# Mutating an antibody Fv against a bacterial CHC2-type zinc finger protein

The antibody covered a surface of helices, strand and adjoining loops on a bacterial zinc finger CHC2-type domain-containing protein, where hydrophobic side chains lay among charged residues and exposed backbone. All structures, and every verdict on a mutation's effect on binding, came from computation rather than measurement.

Target sequence: MAGYSPALLDEIRTGIDLVDLIGRFVNLRKAGVNFKGLCPFHSEKTPSFMVNPKKGIFHCFGCGVGGDAFGFLMRQDRLTFPEAVRALAR

Starting Fv: VH: QVQLKQSGAELMKPGASVKISCKATGYPITDYALEWVKQRPGHGLEWIGEILAYSGQGNYNEKFKGKATLTADTSSNTAYMQLSSLTSEDSAVYYCARAGLSKKSPKREPGMAFWGQGTSVTVSS VL: DIQLTQSPASLSASVGETVTITCRASGNINNKLAWYQQKQGKSPQLLVYNANNLEDGVPSRFSGSGSGTQYSLKINSLQPEDFGNYYCQHSKSFPFTFGGGTKLELK

Here is the predicted structure of the unmutated complex.
């Protein structure tokens, strides 16, 4: 990404409270060092969607989806990567 | 113009591995997820998974975990799929594809608007 | 996994006829359905996205409809170039499965 250095992207990632971001769409509860809830990307009755706020990543053990804040918005809101970067950079 | 150009046909022996390329022109591959699809005669189309090139994150159909590995090289604007431990079941045409954004979709839920030309993999005895 | 049952598996029709292909999902996919045409030896081409939105450049004789678990692709006044294979695909959740396909042949 010519306009986005790895350092800049990392600064944006670390400036985002991933639990707060994902919590807008998913009812999350603390589970040790992670937060967990029902996956927004597949149908399930037992929570398998995990958010690690320190690492800034999510992963669903039910359907295998994972990523960071950019990847979450690209999937949840169907954004392109530049659109997700702009949305999170505010 | 967005184009996806795939590598050429492969004739492979059982047990080998193969790596198929998908070069994007007309956009940076970091902008969109790139999808991979298998087509075997009599079995229709199967979604293999997708690669998010900006991070290297792959998301896979469970049926293809351990069989397919999706990667990308942003400097060459090229995505790759490696198939391991080939068997006759892997003989197929493989496509890369990308979603589009339609002016008519208020929710940005596009289908796969762009497809590569396909790569035929034949696994012989 | 959400399965898509596509019917009929094959269909013979004449130029000028109207045909309907159906796609039934095993769970609610909330209109996250696409239709593709694939001609012999070619890549699939997107016809309809989001159940009922026609992709740019696709003739208006194609239309998609449905909701929930039941979806249809209708082709009015078939033309010679419409013969080939048709597939539905959902994007509700991983895996993004396809229907089994419908082969549309000239009678």
């Amino acid at each position: 990404m010519a306009g986005y250095s790895p350092a800049l992207l990392d600064e944006i990632r670390t400036g985002i409270d991933l639990v707060d971001l994902i919590g807008r769409f998913v009812n999350l509860r603390k589970a040790g060092v992670n937060f967990k809830g029902l996956c927004p990307f597949h149908s399930e009755k037992t929570p398998s969607f995990m958010v690690n706020p320190k690492k800034g990543i999510f992963h669903c053990f039910g359907c295998g989806v994972g990523g960071d804040a950019f990847g979450f918005l690209m999937r949840q809101d169907r954004l392109t990567f530049p659109e997700a970067v702009r949305a999170l950079a505010r | 113009q967005v184009q996806l150009k795939q590598s050429g046909a492969e004739l492979m022996k059982p047990g080998a591995s193969v790596k198929i390329s998908c070069k994007a022109t007309g956009y940076p591959i970091t902008d969109y997820a790139l999808e991979w699809v298998k087509q075997r005669p009599g079995h229709g189309l199967e979604w293999i998974g997708e690669i998010l090139a900006y991070s290297g994150q792959g998301n896979y159909n469970e049926k293809f975990k351990g069989k397919a590995t999706l990667t990308a090289d942003t400097s060459s604007n090229t995505a790759y799929m490696q198939l391991s431990s080939l068997t006759s079941e892997d003989s197929a045409v493989y496509y890369c594809a990308r979603a589009g954004l339609s002016k008519k979709s208020p929710k940005r839920e596009p289908g796969m608007a762009f497809w590569g030309q396909g790569t035929s993999v034949t696994v012989s005895s | 996994d959400i399965q898509l049952t596509q019917s009929p598996a094959s269909l013979s029709a004449s130029v000028g006829e109207t045909v309907t292909i159906t796609c039934r999902a095993s769970g609610n996919i909330n209109n996250k359905l696409a239709w593709y045409q694939q001609k012999q030896g070619k890549s699939p081409q997107l016809l309809v996205y989001n159940a009922n939105n026609l992709e740019d450049g696709v003739p208006s004789r194609f239309s998609g409809s449905g909701s929930g678990t039941q979806y249809s692709l209708k082709i009015n006044s078939l033309q010679p170039e419409d013969f080939g294979n048709y597939y539905c695909q959902h994007s509700k959740s991983f895996p993004f499965t396809f229907g089994g396909g419908t082969k549309l042949e000239l009678k």

H: and L: mark the antibody's heavy and light chains, each numbered sequentially; unprefixed residues belong to the target. Initially, H:Tyr54 lay against Phe70, Gly71, Met74 and Phe81, H:Glu50 formed a salt bridge with Arg75, and CDR-H3 rested on Arg78. CDR-L3 reached His42, Val65 and Arg75.

## Variant 1: H:Thr30 to Ile

H:Thr30 to Ile gave weaker predicted binding than the starting Fv, which remained the working design. In CDR-H1, threonine had only grazed Phe81, whereas isoleucine packed against Met1 and Phe81. The added hydrophobic contact did not explain the loss.

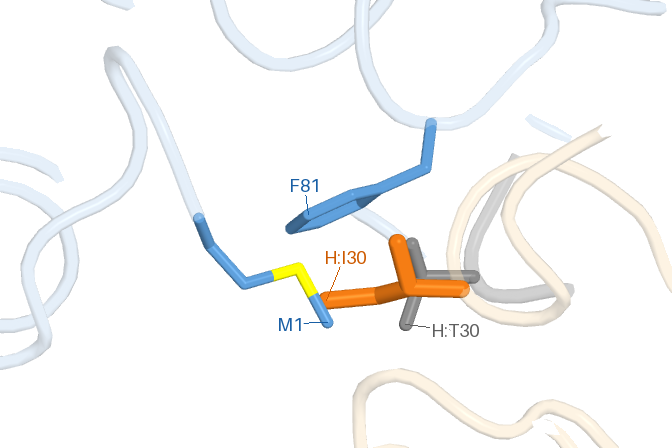
H:Thr30 to Ile beside Met1 and Phe81, with the old side chain gray, the new one orange and target residues blue. Dashes in these pictures mark polar contacts in a single prediction; a bond that most other predictions lack is treated as absent in the text.

## Variant 2: H:Asp31 to Asn and H:Tyr54 to Phe

With H:Asp31 to Asn and H:Tyr54 to Phe, the antibody was predicted to bind far less tightly. H:Asp31 had touched Pro82 and shared a backbone hydrogen bond with Phe81, while H:Tyr54 had hydrogen-bonded to Asp68 and the Gly71 backbone. The variant could not be placed reliably. Losing the tyrosine hydroxyl was a plausible cause, though inseparable from losing the aspartate's charge.

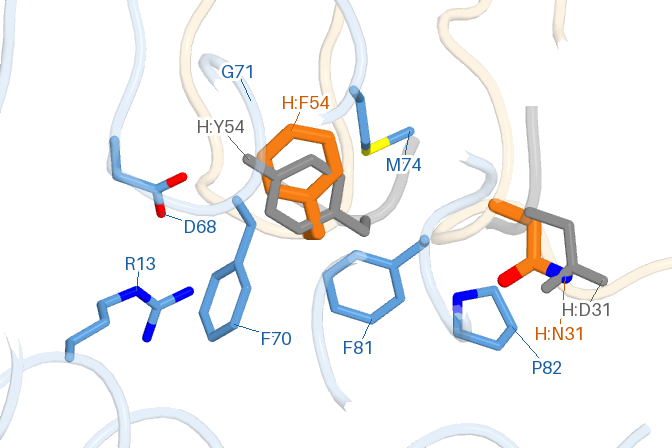
H:Asp31 to Asn and H:Tyr54 to Phe, with Asp68, Gly71, Phe81 and Pro82.

## Variant 3: H:Leu52 to Ile and H:Tyr54 to Trp

For H:Leu52 to Ile with H:Tyr54 to Trp, computed binding deteriorated sharply. H:Leu52, in CDR-H2, had brushed Met74 and Arg75, but no dependable arrangement emerged for the variant. Tryptophan may have been too bulky for the tyrosine's site, although isoleucine's different branching could also have mattered.

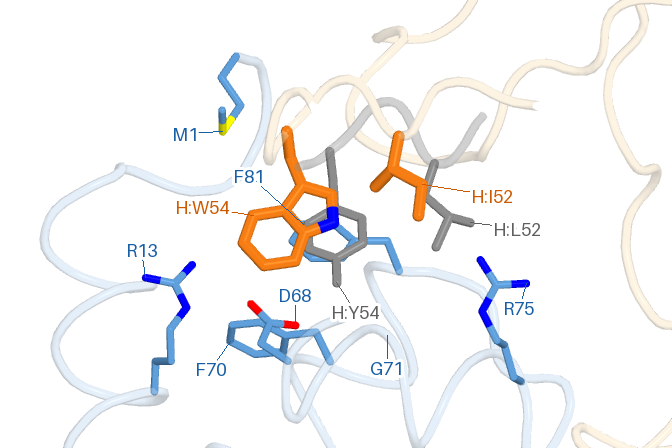
H:Leu52 to Ile and H:Tyr54 to Trp, with Asp68, Phe70, Arg75 and Phe81.

## Variant 4: H:Gln57 to Met and H:Glu109 to Tyr

With H:Gln57 to Met and H:Glu109 to Tyr present, the antibody's hold was expected to loosen greatly. The original residues had lain against Gly66 and Arg78, respectively. Both replacements were less polar, but the modelled complex was too uncertain to explain the loss.

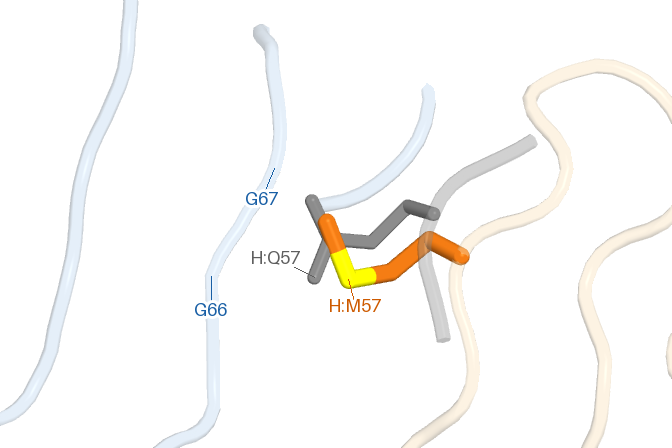
H:Gln57 to Met beside Gly66 and Gly67.

## Variant 5: L:Ser93 to Glu

L:Ser93 to Glu gave stronger predicted binding than the working design and was carried forward. This CDR-L3 position kept its contact with His42 and gained a hydrogen bond to the Ser43 backbone. The longer side chain probably brought an acceptor within reach of that loop.

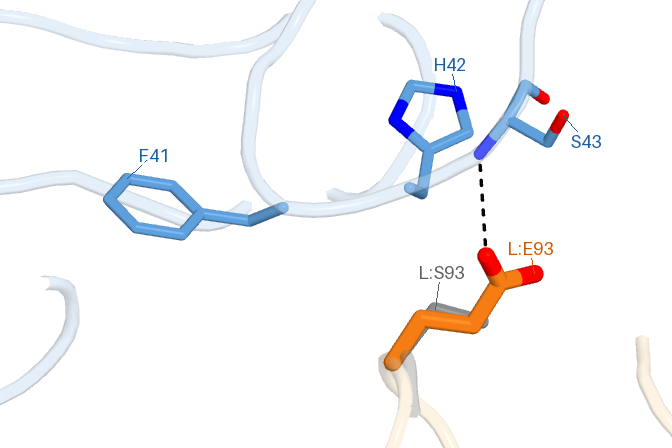
L:Ser93 to Glu beside Phe41, His42 and Ser43.

## Variant 6: H:Ala33 to Ile and L:Phe94 to Tyr

With H:Ala33 to Ile and L:Phe94 to Tyr, the modelled antibody bound more tightly, and both mutations were kept. Phenylalanine had packed against Val65 and Arg75. Tyrosine retained Val65, hydrogen-bonded to Arg75, and met Phe41 through packing and a backbone hydrogen bond.

H:Ile33 lightly touched Met74 and Arg75, where alanine had made no lasting contact. H:Leu52 also settled against Gly71, Met74 and Arg75, while L:Glu93 lost its Ser43 bond. Neither mutation could be credited alone.

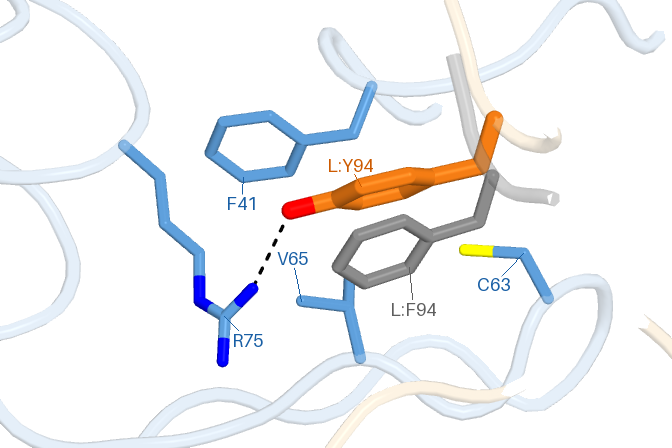
L:Phe94 to Tyr among Phe41, Val65 and Arg75.

## Variant 7: H:Tyr32 to Phe and H:Pro106 to Gln

For H:Tyr32 to Phe with H:Pro106 to Gln, computed binding improved, and both joined the working design. Either aromatic ring rested on Thr80, while glutamine skimmed Thr80 and Glu83 where proline had lacked stable contact. Nearby, H:Lys107 gained packing and H:Glu109 a backbone hydrogen bond with Arg78, although H:Arg108 brought a like charge close to it. Removing proline may have let CDR-H3 rearrange, but that mutation was not tested alone.

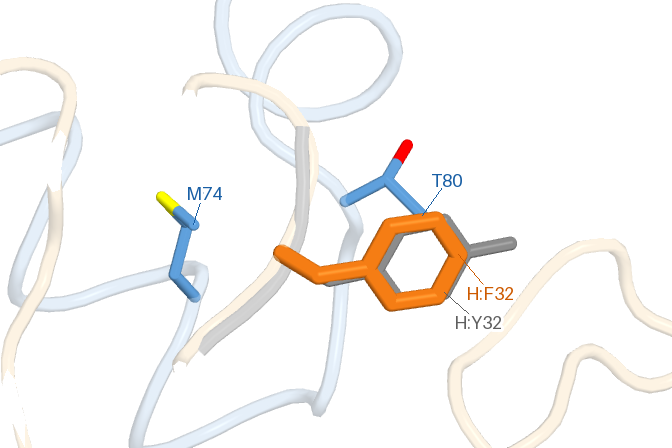
H:Tyr32 to Phe beside Met74 and Thr80.

## Variant 8: H:Tyr54 to Phe and L:Tyr94 to Phe

Given H:Tyr54 to Phe and L:Tyr94 to Phe, the antibody's hold was expected to loosen. H:Phe54 still met Phe70, Met74 and Phe81 but lost the hydrogen bonds to Asp68 and Gly71. L:Phe94 lay against Val65 and Arg75 without bonding to Arg75 or Phe41, and H:Leu52 lost its packing. At least one hydroxyl therefore seemed important, and both tyrosines stayed.

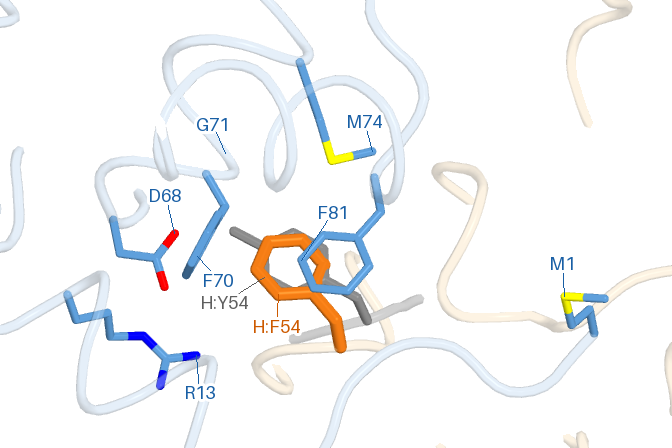
H:Tyr54 to Phe among Asp68, Phe70, Gly71, Met74 and Phe81.

## Variant 9: H:Thr30 to Gln

H:Thr30 to Gln was about equivalent to the working design in predicted binding and was not adopted. Threonine had grazed Met1, Met74 and Phe81; glutamine grazed only Phe81, and H:Lys107 lost its Arg78 packing. This peripheral position apparently tolerated another polar residue.

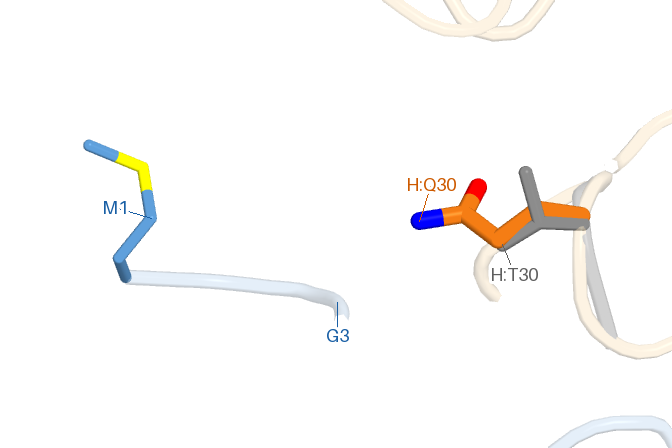
H:Thr30 to Gln near Met1 and Gly3.

## Variant 10: H:Gln57 to Ser

With H:Gln57 to Ser, the antibody was predicted to bind about as tightly, so glutamine stayed. Packing against Gly66 gave way to a hydrogen bond with its backbone, apparently an even exchange at this strand.

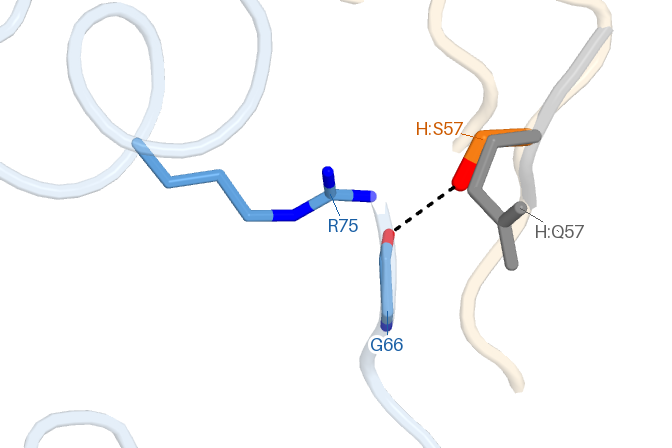
H:Gln57 to Ser near Gly66 and Arg75.

## Variant 11: L:Ser91 to Asp

For L:Ser91 to Asp, computed binding persisted essentially unchanged, and the mutation was set aside. Serine had made no consistent contact, whereas aspartate formed a salt bridge with Arg78. H:Pro28 also gained contact with Ala2, and H:Arg108 with Leu79. The cost of stripping water from the charges may have offset these gains.

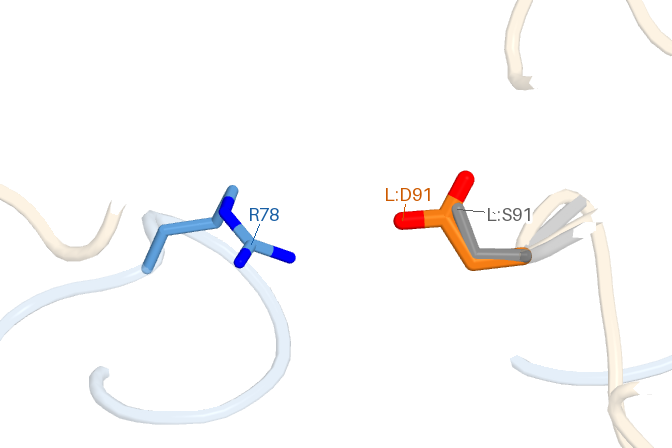
L:Ser91 to Asp beside Arg78.

## Variant 12: H:Ser102 to Arg

With H:Ser102 to Arg present, the antibody's hold was expected to loosen. Neither residue steadily touched the target, suggesting an indirect effect through the already basic CDR-H3. H:Glu35 gained a salt bridge with Arg78 and H:Ile33 packed more closely, but H:Tyr54 lost packing with Gly71, H:Asn59 its Val65 hydrogen bond, and H:Lys107 its Arg78 contact.

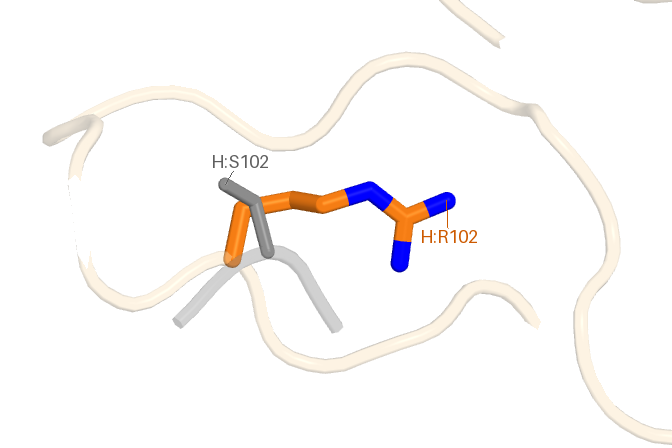
H:Ser102 to Arg, with no target residue near enough to draw.

## Variant 13: H:Ser102 to Arg and L:Ser91 to Asp

H:Ser102 to Arg with L:Ser91 to Asp gave weaker predicted binding than the working design. Neither serine had engaged the target. Aspartate again paired with Arg78, the new arginine found no stable partner, and H:Arg108 lost its bond to the Leu79 backbone. The salt bridge apparently could not compensate for the arginine.

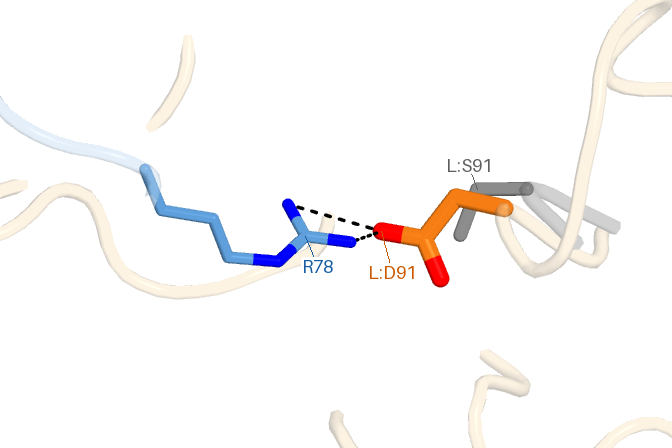
L:Ser91 to Asp with Arg78.

## Variant 14: H:Ser102 to Arg and L:Lys32 to Phe

With H:Ser102 to Arg and L:Lys32 to Phe, the modelled antibody bound less tightly. The CDR-L1 position made no lasting contact before or after. This time H:Arg102 formed a salt bridge with Glu83, and H:Glu35 and H:Glu50 paired with Arg78. However, H:Asn59 lost its Val65 bond and H:Lys107 its packing against Arg78 and Leu79, again suggesting an unfavorable rearrangement.

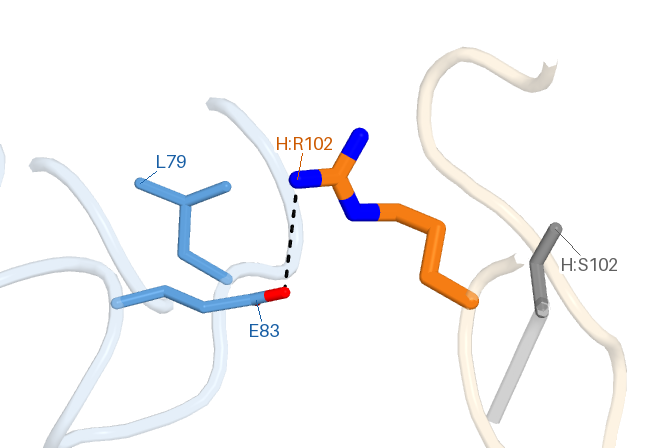
H:Ser102 to Arg near Leu79 and Glu83.

## Variant 15: H:Tyr54 to Leu and L:Tyr94 to Lys

For H:Tyr54 to Leu with L:Tyr94 to Lys, computed binding deteriorated severely. Of the many contacts of H:Tyr54, leucine retained only Phe81. Lysine gave up Phe41 and Val65 and replaced the Arg75 hydrogen bond with a neighboring positive charge. Lost packing, lost hydrogen bonds and repulsion probably outweighed a new salt bridge between H:Lys107 and Asp77.

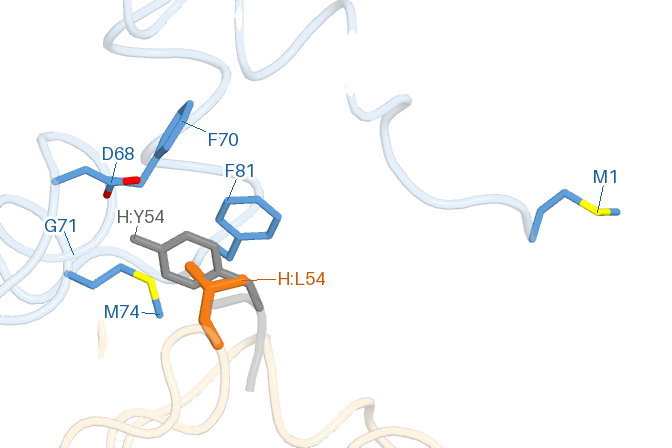
H:Tyr54 to Leu among Asp68, Phe70, Met74 and Phe81.

## Variant 16: H:Glu109 to Leu

Given H:Glu109 to Leu, the antibody's grip was expected to hold, and the working design stayed as it was. Both residues hydrogen-bonded to Arg78 through their backbone, which plausibly made the side-chain charge dispensable.

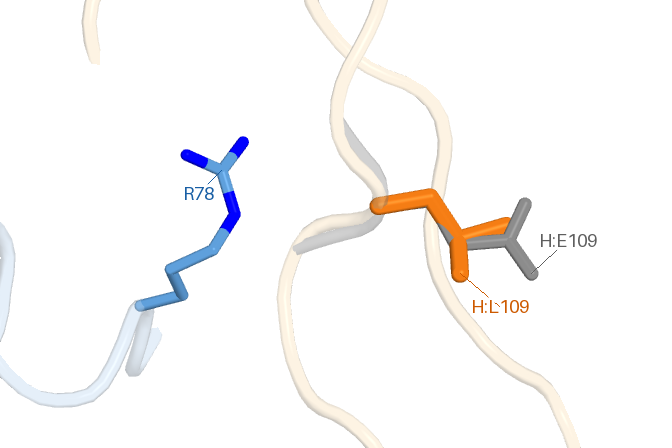
H:Glu109 to Leu beside Arg78.

## Variant 17: H:Asp31 to Tyr and H:Phe32 to Tyr

H:Asp31 to Tyr with H:Phe32 to Tyr gave roughly equivalent predicted binding, and neither was kept. H:Tyr31 preserved the Phe81 backbone bond and Pro82 contact while adding Ala2, and H:Tyr32 rested on Thr80 as phenylalanine had. The main CDR-H1 contacts thus survived both substitutions.

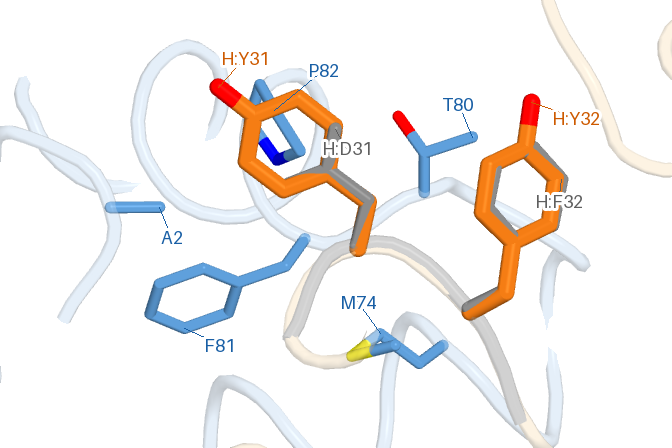
H:Asp31 to Tyr and H:Phe32 to Tyr, with Ala2, Thr80, Phe81 and Pro82.

## The final design and the target's preferences

The best design was variant 7, predicted to bind far better than the start. It carried H:Tyr32 to Phe, H:Ala33 to Ile, H:Pro106 to Gln, L:Ser93 to Glu and L:Phe94 to Tyr.

Final Fv: VH: QVQLKQSGAELMKPGASVKISCKATGYPITDFILEWVKQRPGHGLEWIGEILAYSGQGNYNEKFKGKATLTADTSSNTAYMQLSSLTSEDSAVYYCARAGLSKKSQKREPGMAFWGQGTSVTVSS VL: DIQLTQSPASLSASVGETVTITCRASGNINNKLAWYQQKQGKSPQLLVYNANNLEDGVPSRFSGSGSGTQYSLKINSLQPEDFGNYYCQHSKEYPFTFGGGTKLELK

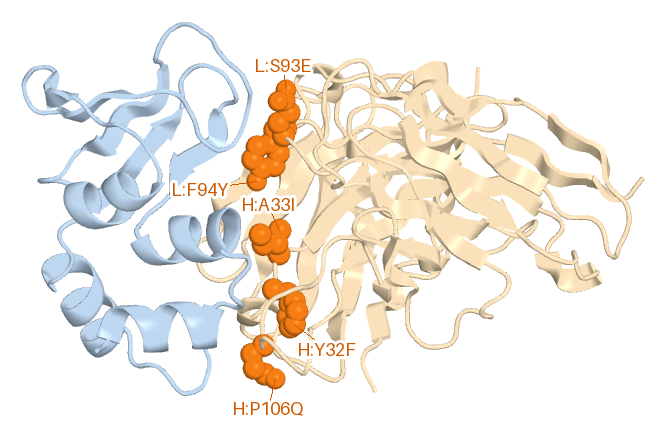
The final complex, with the target pale blue, the antibody pale orange and side chains that differ from the start as orange spheres.

The predictions favored tyrosines that combined packing with hydrogen bonding. H:Tyr54 covered Phe70, Met74 and Phe81 while bonding to Asp68 and Gly71, and L:Tyr94 joined Phe41, Val65 and Arg75. They also favored L:Glu93, the only gain isolated by a single mutation, which bonded to Ser43 in the final model.

Around these, acidic H:Glu50 paired with Arg75, hydrophobic H:Leu52 lay on the same helix, and polar H:Asn59 bonded to Val65. An aromatic ring at H:32 covered Thr80, and H:Lys107 through H:Pro110 engaged Arg78. The backbone-bonding positions H:31 and H:109 allowed some side-chain variation, while H:30 and H:57 accepted other polar residues.

The predictions disfavored isoleucine at H:30, arginine at H:102, and H:Met57 combined with H:Tyr109. Every variant replacing H:Tyr54 or L:Tyr94 also fared worse, although each carried two mutations. Extra salt bridges to Arg78 never accompanied an improvement, so the predictions favored preserving aromatic packing and hydrogen bonds over adding charge pairs.